Interviewer: The target is a DUF4258 domain-containing protein from a Spirochaetia bacterium: MHGYILSNHCKEMLVERNIKGNWVEETVTDPQKKENQEDDTVHYFKRISEYENRVLHVVVNSYKSPKIIVTAFFDRKAGRSL

The starting nanobody, numbered sequentially, is: QVQLQESGGGLVQAGSSLRLACAATGSTSGIDIMGWYRQAPGKQRGMVAIITRYLYPLYADSVKGRFTISRDNAKNTVYLQMNSLKPEDTATYYCHAFAPGDEDTGEGPASYWGQGTQVTVSS

Computed backbone of the complex, before any changes:
Amino acid sequence: MHGYILSNHCKEMLVERNIKGNWVEETVTDPQKKENQEDDTVHYFKRISEYENRVLHVVVNSYKSPKIIVTAFFDRKAGRSL
Amino acid sequence: QVQLQESGGGLVQAGSSLRLACAATGSTSGIDIMGWYRQAPGKQRGMVAIITRYLYPLYADSVKGRFTISRDNAKNTVYLQMNSLKPEDTATYYCHAFAPGDEDTGEGPASYWGQGTQVTVSS
């Protein structure tokens, strides 16, 4: 993932949640929505056509370079507004 | 709802150590990330350290090597061991927790913040 690091612990979380790595990559590199937060994170959102068009929400800590992906999950609330 | 309660702050001399604790209560099973942020007067709140539920830590460069974050998932408590304290570490320290919510119930993501604990480091 160019410019981003997926920690081994985050990889374990993705497996547990059945989230494909390419979905995370697409979401951070070509998001439909991007929000900066006061907690030094950037939140990325993208509908995943291969998974019923559900919204993947990826949280990236942007304090460092390369940036670190800290969590990802499908966000039903964002799906109602995206 | 999640409530966060910080403890362990105080006034210490430079070079000293402090240990902060933050206990989460309420609907805590969904918390992914816990951590510590700090804010000095006239400055923006900034990350100090965060830790995932898989115990992966991330530190601000200014504290790396001096501070250690740890987490007890069974107690829903995060700790910050602060060693070799400097006057520049003086700030209000806030506990933070992030929960993605529950896809099955439609619960959305939420951030929770503690009320803050003061750390003052005198020269």

Every structure and outcome here is a model's prediction, untested by experiment.

How does the binder fare with I33A+Y56R+F98L?

Designer: It ranks worse than the starting design, our first reference. Originally, I33 rests against target V70 and T71, Y56 against H9, and F98 against H43, V59 and F73. Smaller side chains at 33 and 98 may leave gaps, but the mutant has no reliable placement to show this.

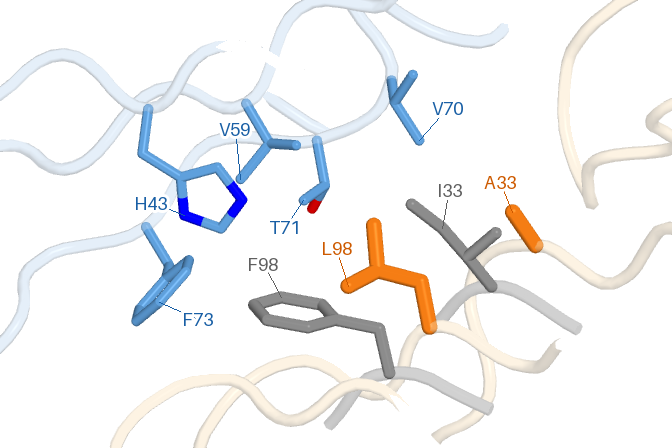
F98L and I33A near target H43, V59, V70, T71 and F73, with old side chains gray, new ones orange and target residues blue. Each close-up shows one of several predicted models, with close polar atoms joined by dashes; the text goes by what most predictions agree on, which may be fewer bonds.

Interviewer: What about I50Y+F98V+G106E?

Designer: This underperforms in silico. Valine replaces the well-contacted F98 ring, while the other changes add bulk where I50 grazes target N61 and V70, and G106 grazes R76 and R80. The mutant's pose is uncertain, and no single change can be blamed.

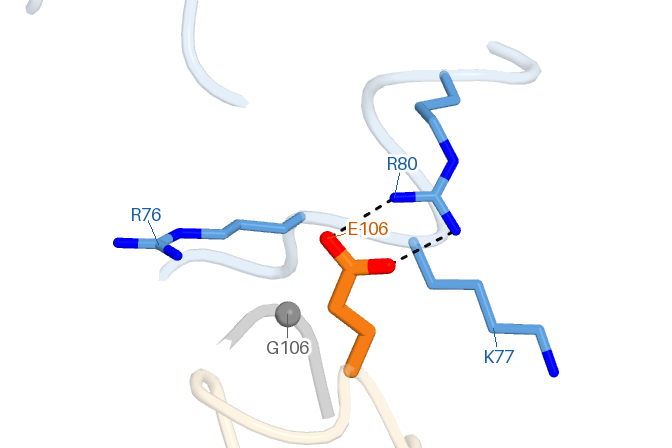
G106E beside target R76, K77 and R80.

Interviewer: And Y56L alone?

Designer: It ranks worse. This CDR2 tyrosine lies against target H9, and leucine may replace that ring contact poorly here, though the model cannot place the mutant confidently.

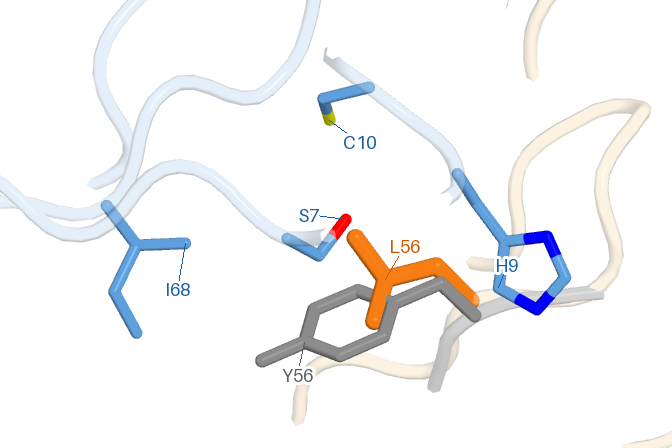
Y56L near target S7, H9 and I68.

Interviewer: What does R53H+F98H+E103D do?

Designer: It ranks far worse. In the reference, binder R53 forms a salt bridge with target E16, and binder E103 with target R54. Mostly neutral histidine and shorter aspartate could weaken these pairings, while H98 makes a hydrophobic contact more polar. Without a dependable pose, that remains inference.

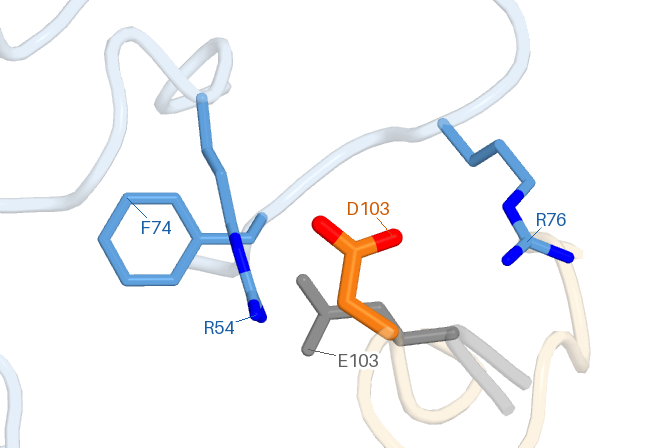
E103D beside target R54, F74 and R76.

Interviewer: How about I50L?

Designer: The mutant underperforms in silico and has no clear pose. I50 in CDR2 only brushes target N61 and V70, so its contacts don't explain why moving a methyl branch matters.

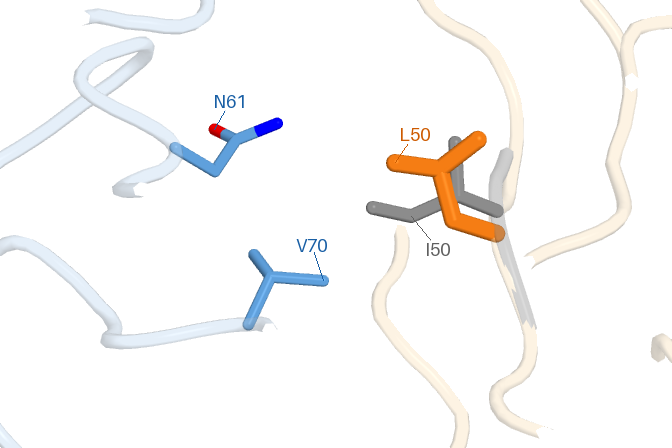
I50L near target N61 and V70.

Interviewer: And L58I?

Designer: It ranks far better and becomes the reference. L58 in CDR2 touches target N61, K64 and I68; isoleucine keeps N61 and I68. Elsewhere, binder D32 settles against T71, I50 against N61 and T52 against V70, although E103 loses a backbone hydrogen bond to R76. Branching nearer the backbone may seat the binder more snugly on these target strands.

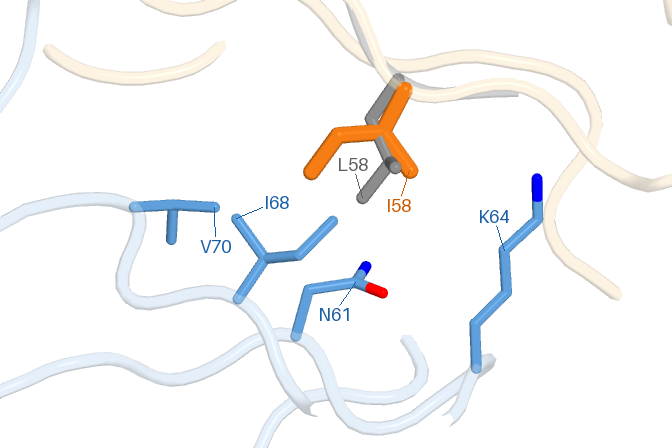
L58I among target N61, K64, I68 and V70.

Interviewer: What happens with D32E+Y56L+G106D?

Designer: It ranks worse. E32 in CDR1 retains aspartate's contacts with target R17 and T71, and D106 gains a salt bridge with R80. L56 keeps target S7 but loses I68, a possible cost, although the changes aren't separated.

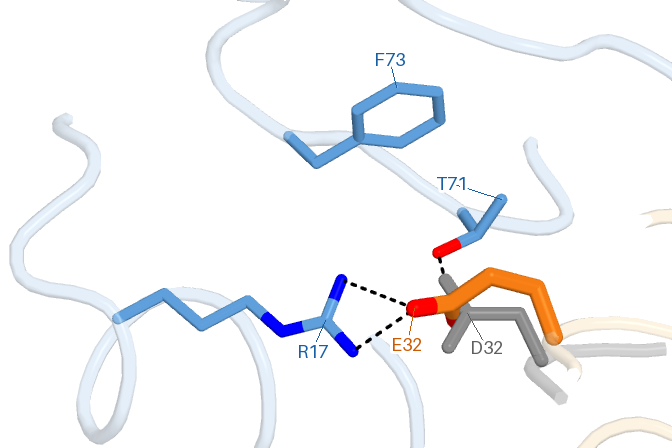
D32E beside target R17, T71 and F73.

Interviewer: And D32E by itself?

Designer: That ranks far worse. The salt bridge to target R17 and hydrogen bond to T71 survive, but close packing with T71 goes, as does binder T52's contact with V70. The shorter acid seems to fit better, though these modest losses hardly explain so large a drop.

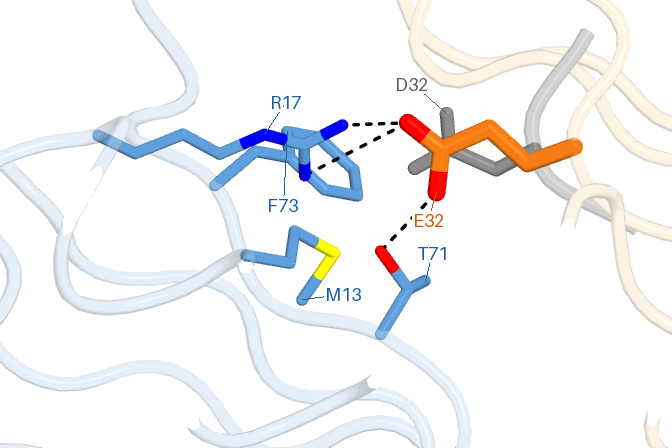
D32E near target M13, R17, T71 and F73.

Interviewer: What comes of T52S+Y54Q+I58S?

Designer: It underperforms in silico by a wide margin. In the reference, T52 touches target V70, Y54 covers H9 and M13 and hydrogen-bonds to E16, and I58 meets N61 and I68. All the changes strip nonpolar surface from CDR2, a plausible cause, but the resulting pose is unresolved.

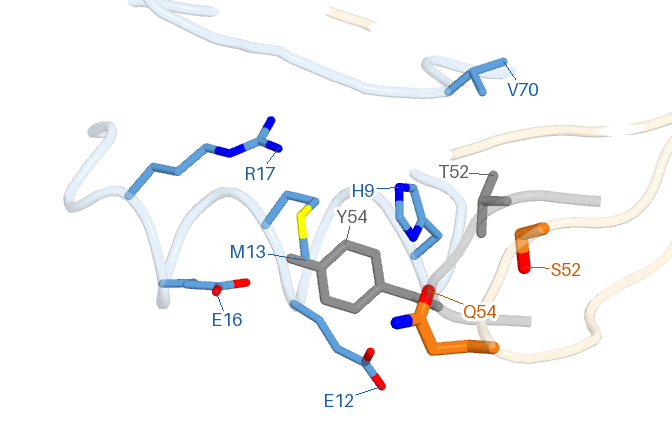
Y54Q and T52S near target H9, M13, E16 and V70.

Interviewer: How does D32E+G106R+P109D compare?

Designer: It ranks far worse, with no trustworthy pose. D32E is already unfavorable alone. In addition, arginine at 106 may be repelled by target R80, and aspartate replaces a proline nestled against H57, F73 and the acidic D75.

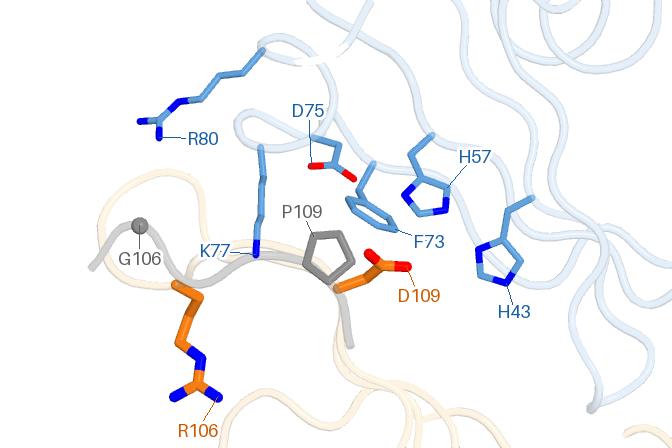
P109D and G106R near target H57, F73, D75 and R80.

Interviewer: And Y54W+I58Y+P100F?

Designer: This too ranks far worse. Each change enlarges a residue already touching the target: Y54 at H9 and M13, I58 at N61 and I68, and P100 at F73. Crowding is possible, but the model finds no convincing arrangement.

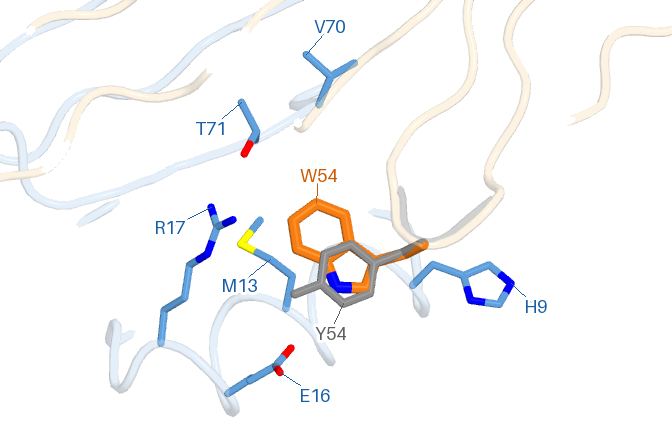
Y54W laid onto the earlier design's pose, near target H9, M13 and E16.

Interviewer: What about T52V+I58Y+P100I?

Designer: The mutant ranks far worse. Y58 gains a hydrogen bond to target H9 and keeps I68, but leaves N61. I100 still meets F73, while V52 only skims V70. Binder D32, I50 and Y54 also lose packing, so the new bond may come at the expense of the surrounding fit.

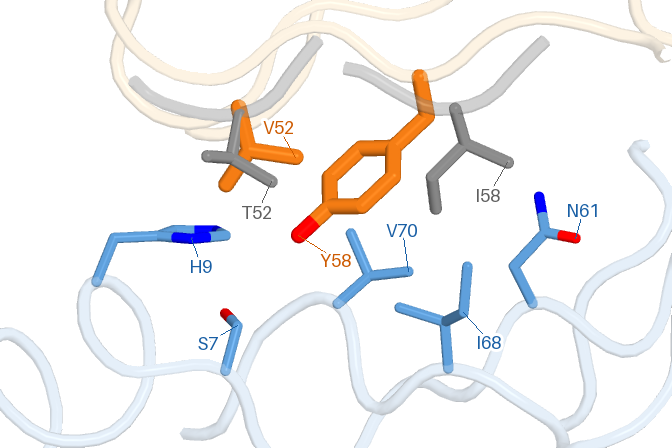
I58Y and T52V near target H9, N61, I68 and V70.

Interviewer: Where does A99D+P100K+G106D land?

Designer: It outperforms the reference in silico and replaces it. In CDR3, K100 keeps proline's contact with target F73 and also lies along R17, presumably using its hydrocarbon stem. D106 forms a salt bridge with R80 where glycine had no steady contact, and E103 regains its backbone bond to R76. Position 99 makes no lasting contact either way. The acid facing R80 is chemically sensible, but it also appeared in a lower-ranked mutant and is never isolated.

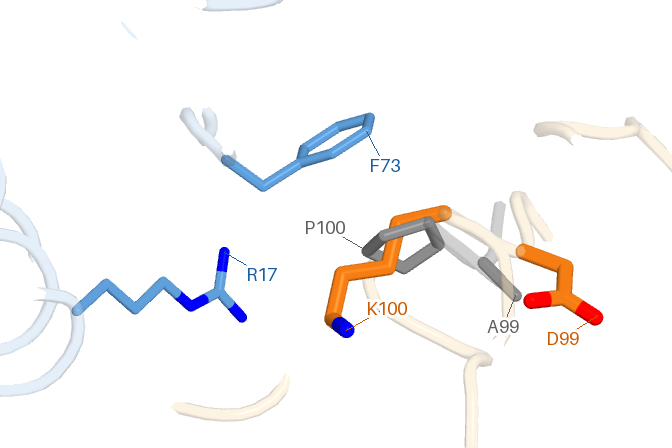
P100K and A99D near target R17 and F73.

Interviewer: How does Y54R+Y56I+Y59L do?

Designer: It ranks worse. R54 in the binder keeps target M13 and trades tyrosine's hydrogen bond to E16 for salt bridges with E12 and E16. I56 retains H9 but loses S7 and I68, while position 59 keeps its backbone bond to target K64. Exposed salt bridges compete with water and may not repay the lost aromatic packing.

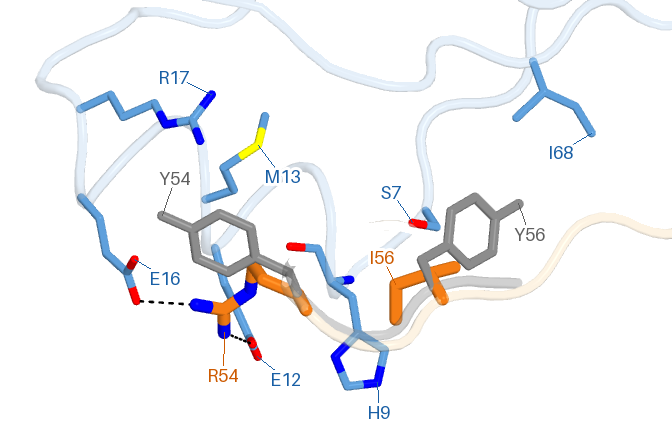
Y54R and Y56I near target S7, H9, E12, M13, E16 and I68.

Interviewer: And P109N?

Designer: It underperforms in silico. Asparagine hydrogen-bonds to target D75 but gives up proline's packing against H57, F73 and D75. That suggests this patch prefers a compact nonpolar ring, which may also stiffen CDR3.

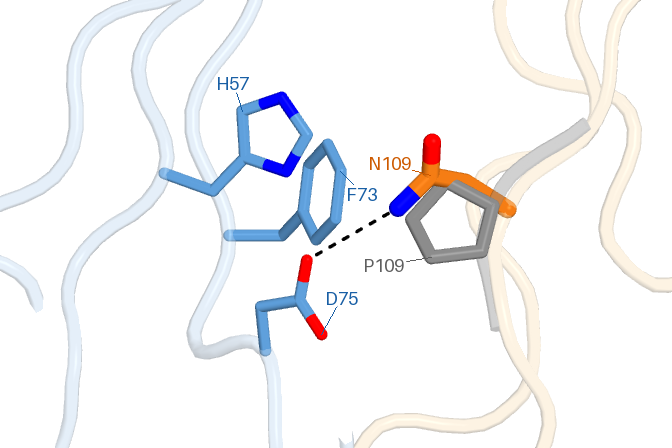
P109N beside target H57, F73 and D75.

Interviewer: What does R53S+Y56L+P57T give?

Designer: It ranks better and becomes the reference. R53 has no steady contact by now, and serine just grazes target R17. L56 only lightly touches tyrosine's partners S7, H9 and I68, along with I69 and V70. Position 57 stays without a stable contact. Binder T52 loses V70 and Y54 loses its hydrogen bond to E16, so contacts don't explain the gain. Removing positive charge near R17 or relaxing CDR2 might help. Since Y56L alone ranked worse earlier, its effect may depend on context.

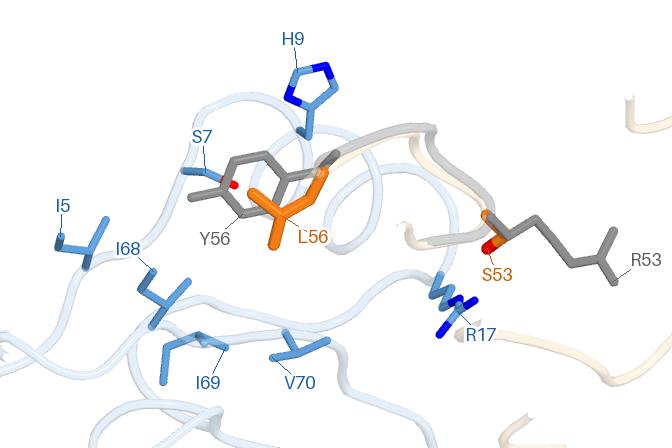
Y56L and R53S near target S7, H9, R17, I68, I69 and V70.

Interviewer: And S111A?

Designer: It ranks about the same, so the reference stays. Serine's glancing contact with target D39 disappears, while binder H96 gains a hydrogen bond to D39. The hydroxyl seems dispensable.

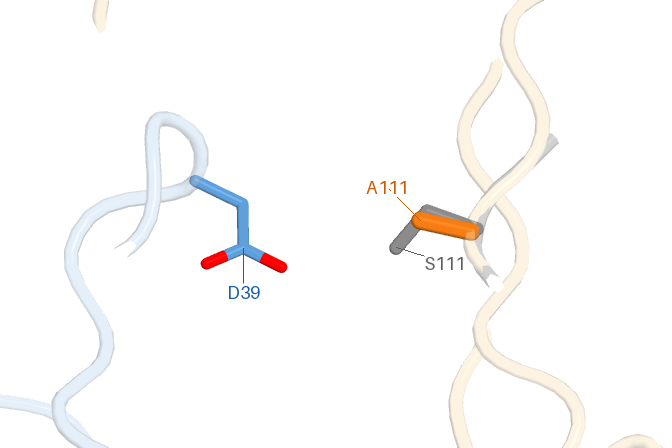
S111A near target D39.

Interviewer: Which design is best overall?

Designer: The one carrying R53S+Y56L+P57T+L58I+A99D+P100K+G106D ranks far better than the start and has a confidently predicted interface: QVQLQESGGGLVQAGSSLRLACAATGSTSGIDIMGWYRQAPGKQRGMVAIITSYLLTIYADSVKGRFTISRDNAKNTVYLQMNSLKPEDTATYYCHAFDKGDEDTDEGPASYWGQGTQVTVSS

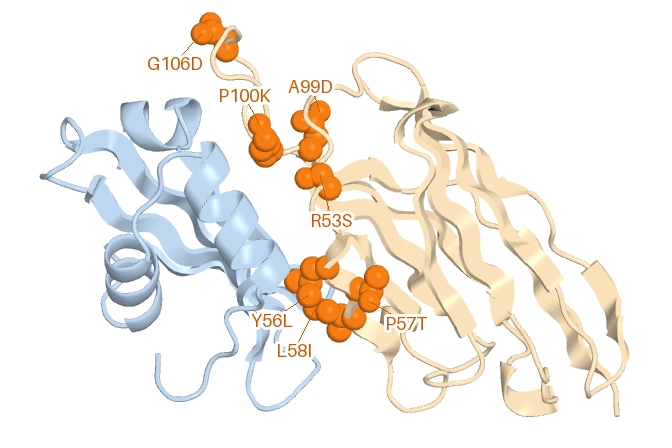
The final complex, with the target pale blue, the binder pale orange and side chains differing from the start as orange spheres.

Interviewer: What does this target want from a binder?

Designer: The predictions favor closely fitted nonpolar side chains on its strands. Binder I58, the clearest single gain, meets target N61 and I68; I33 and I50 cover V70; F98 lies against H43, V59 and F73; and P109 fits by H57 and F73. Y54 adds a ring against helical M13.

Around these, the predictions favor short acids facing target arginines, D32 at R17 and, less certainly, D106 at R80, with K100 stretching along R17 and F73. The framework contributes too, though its contacts go unvaried: Y37 and W113 meet target D39, while M47, A60 and D61 meet Y63.

They disfavor glutamate at 32, leucine at 50 and asparagine at 109. Mutants that replace F98, or put serine or tyrosine at 58, also rank worse, though always with other changes. Overall, a new hydrogen bond or salt bridge appears to be a poor trade when it costs packing.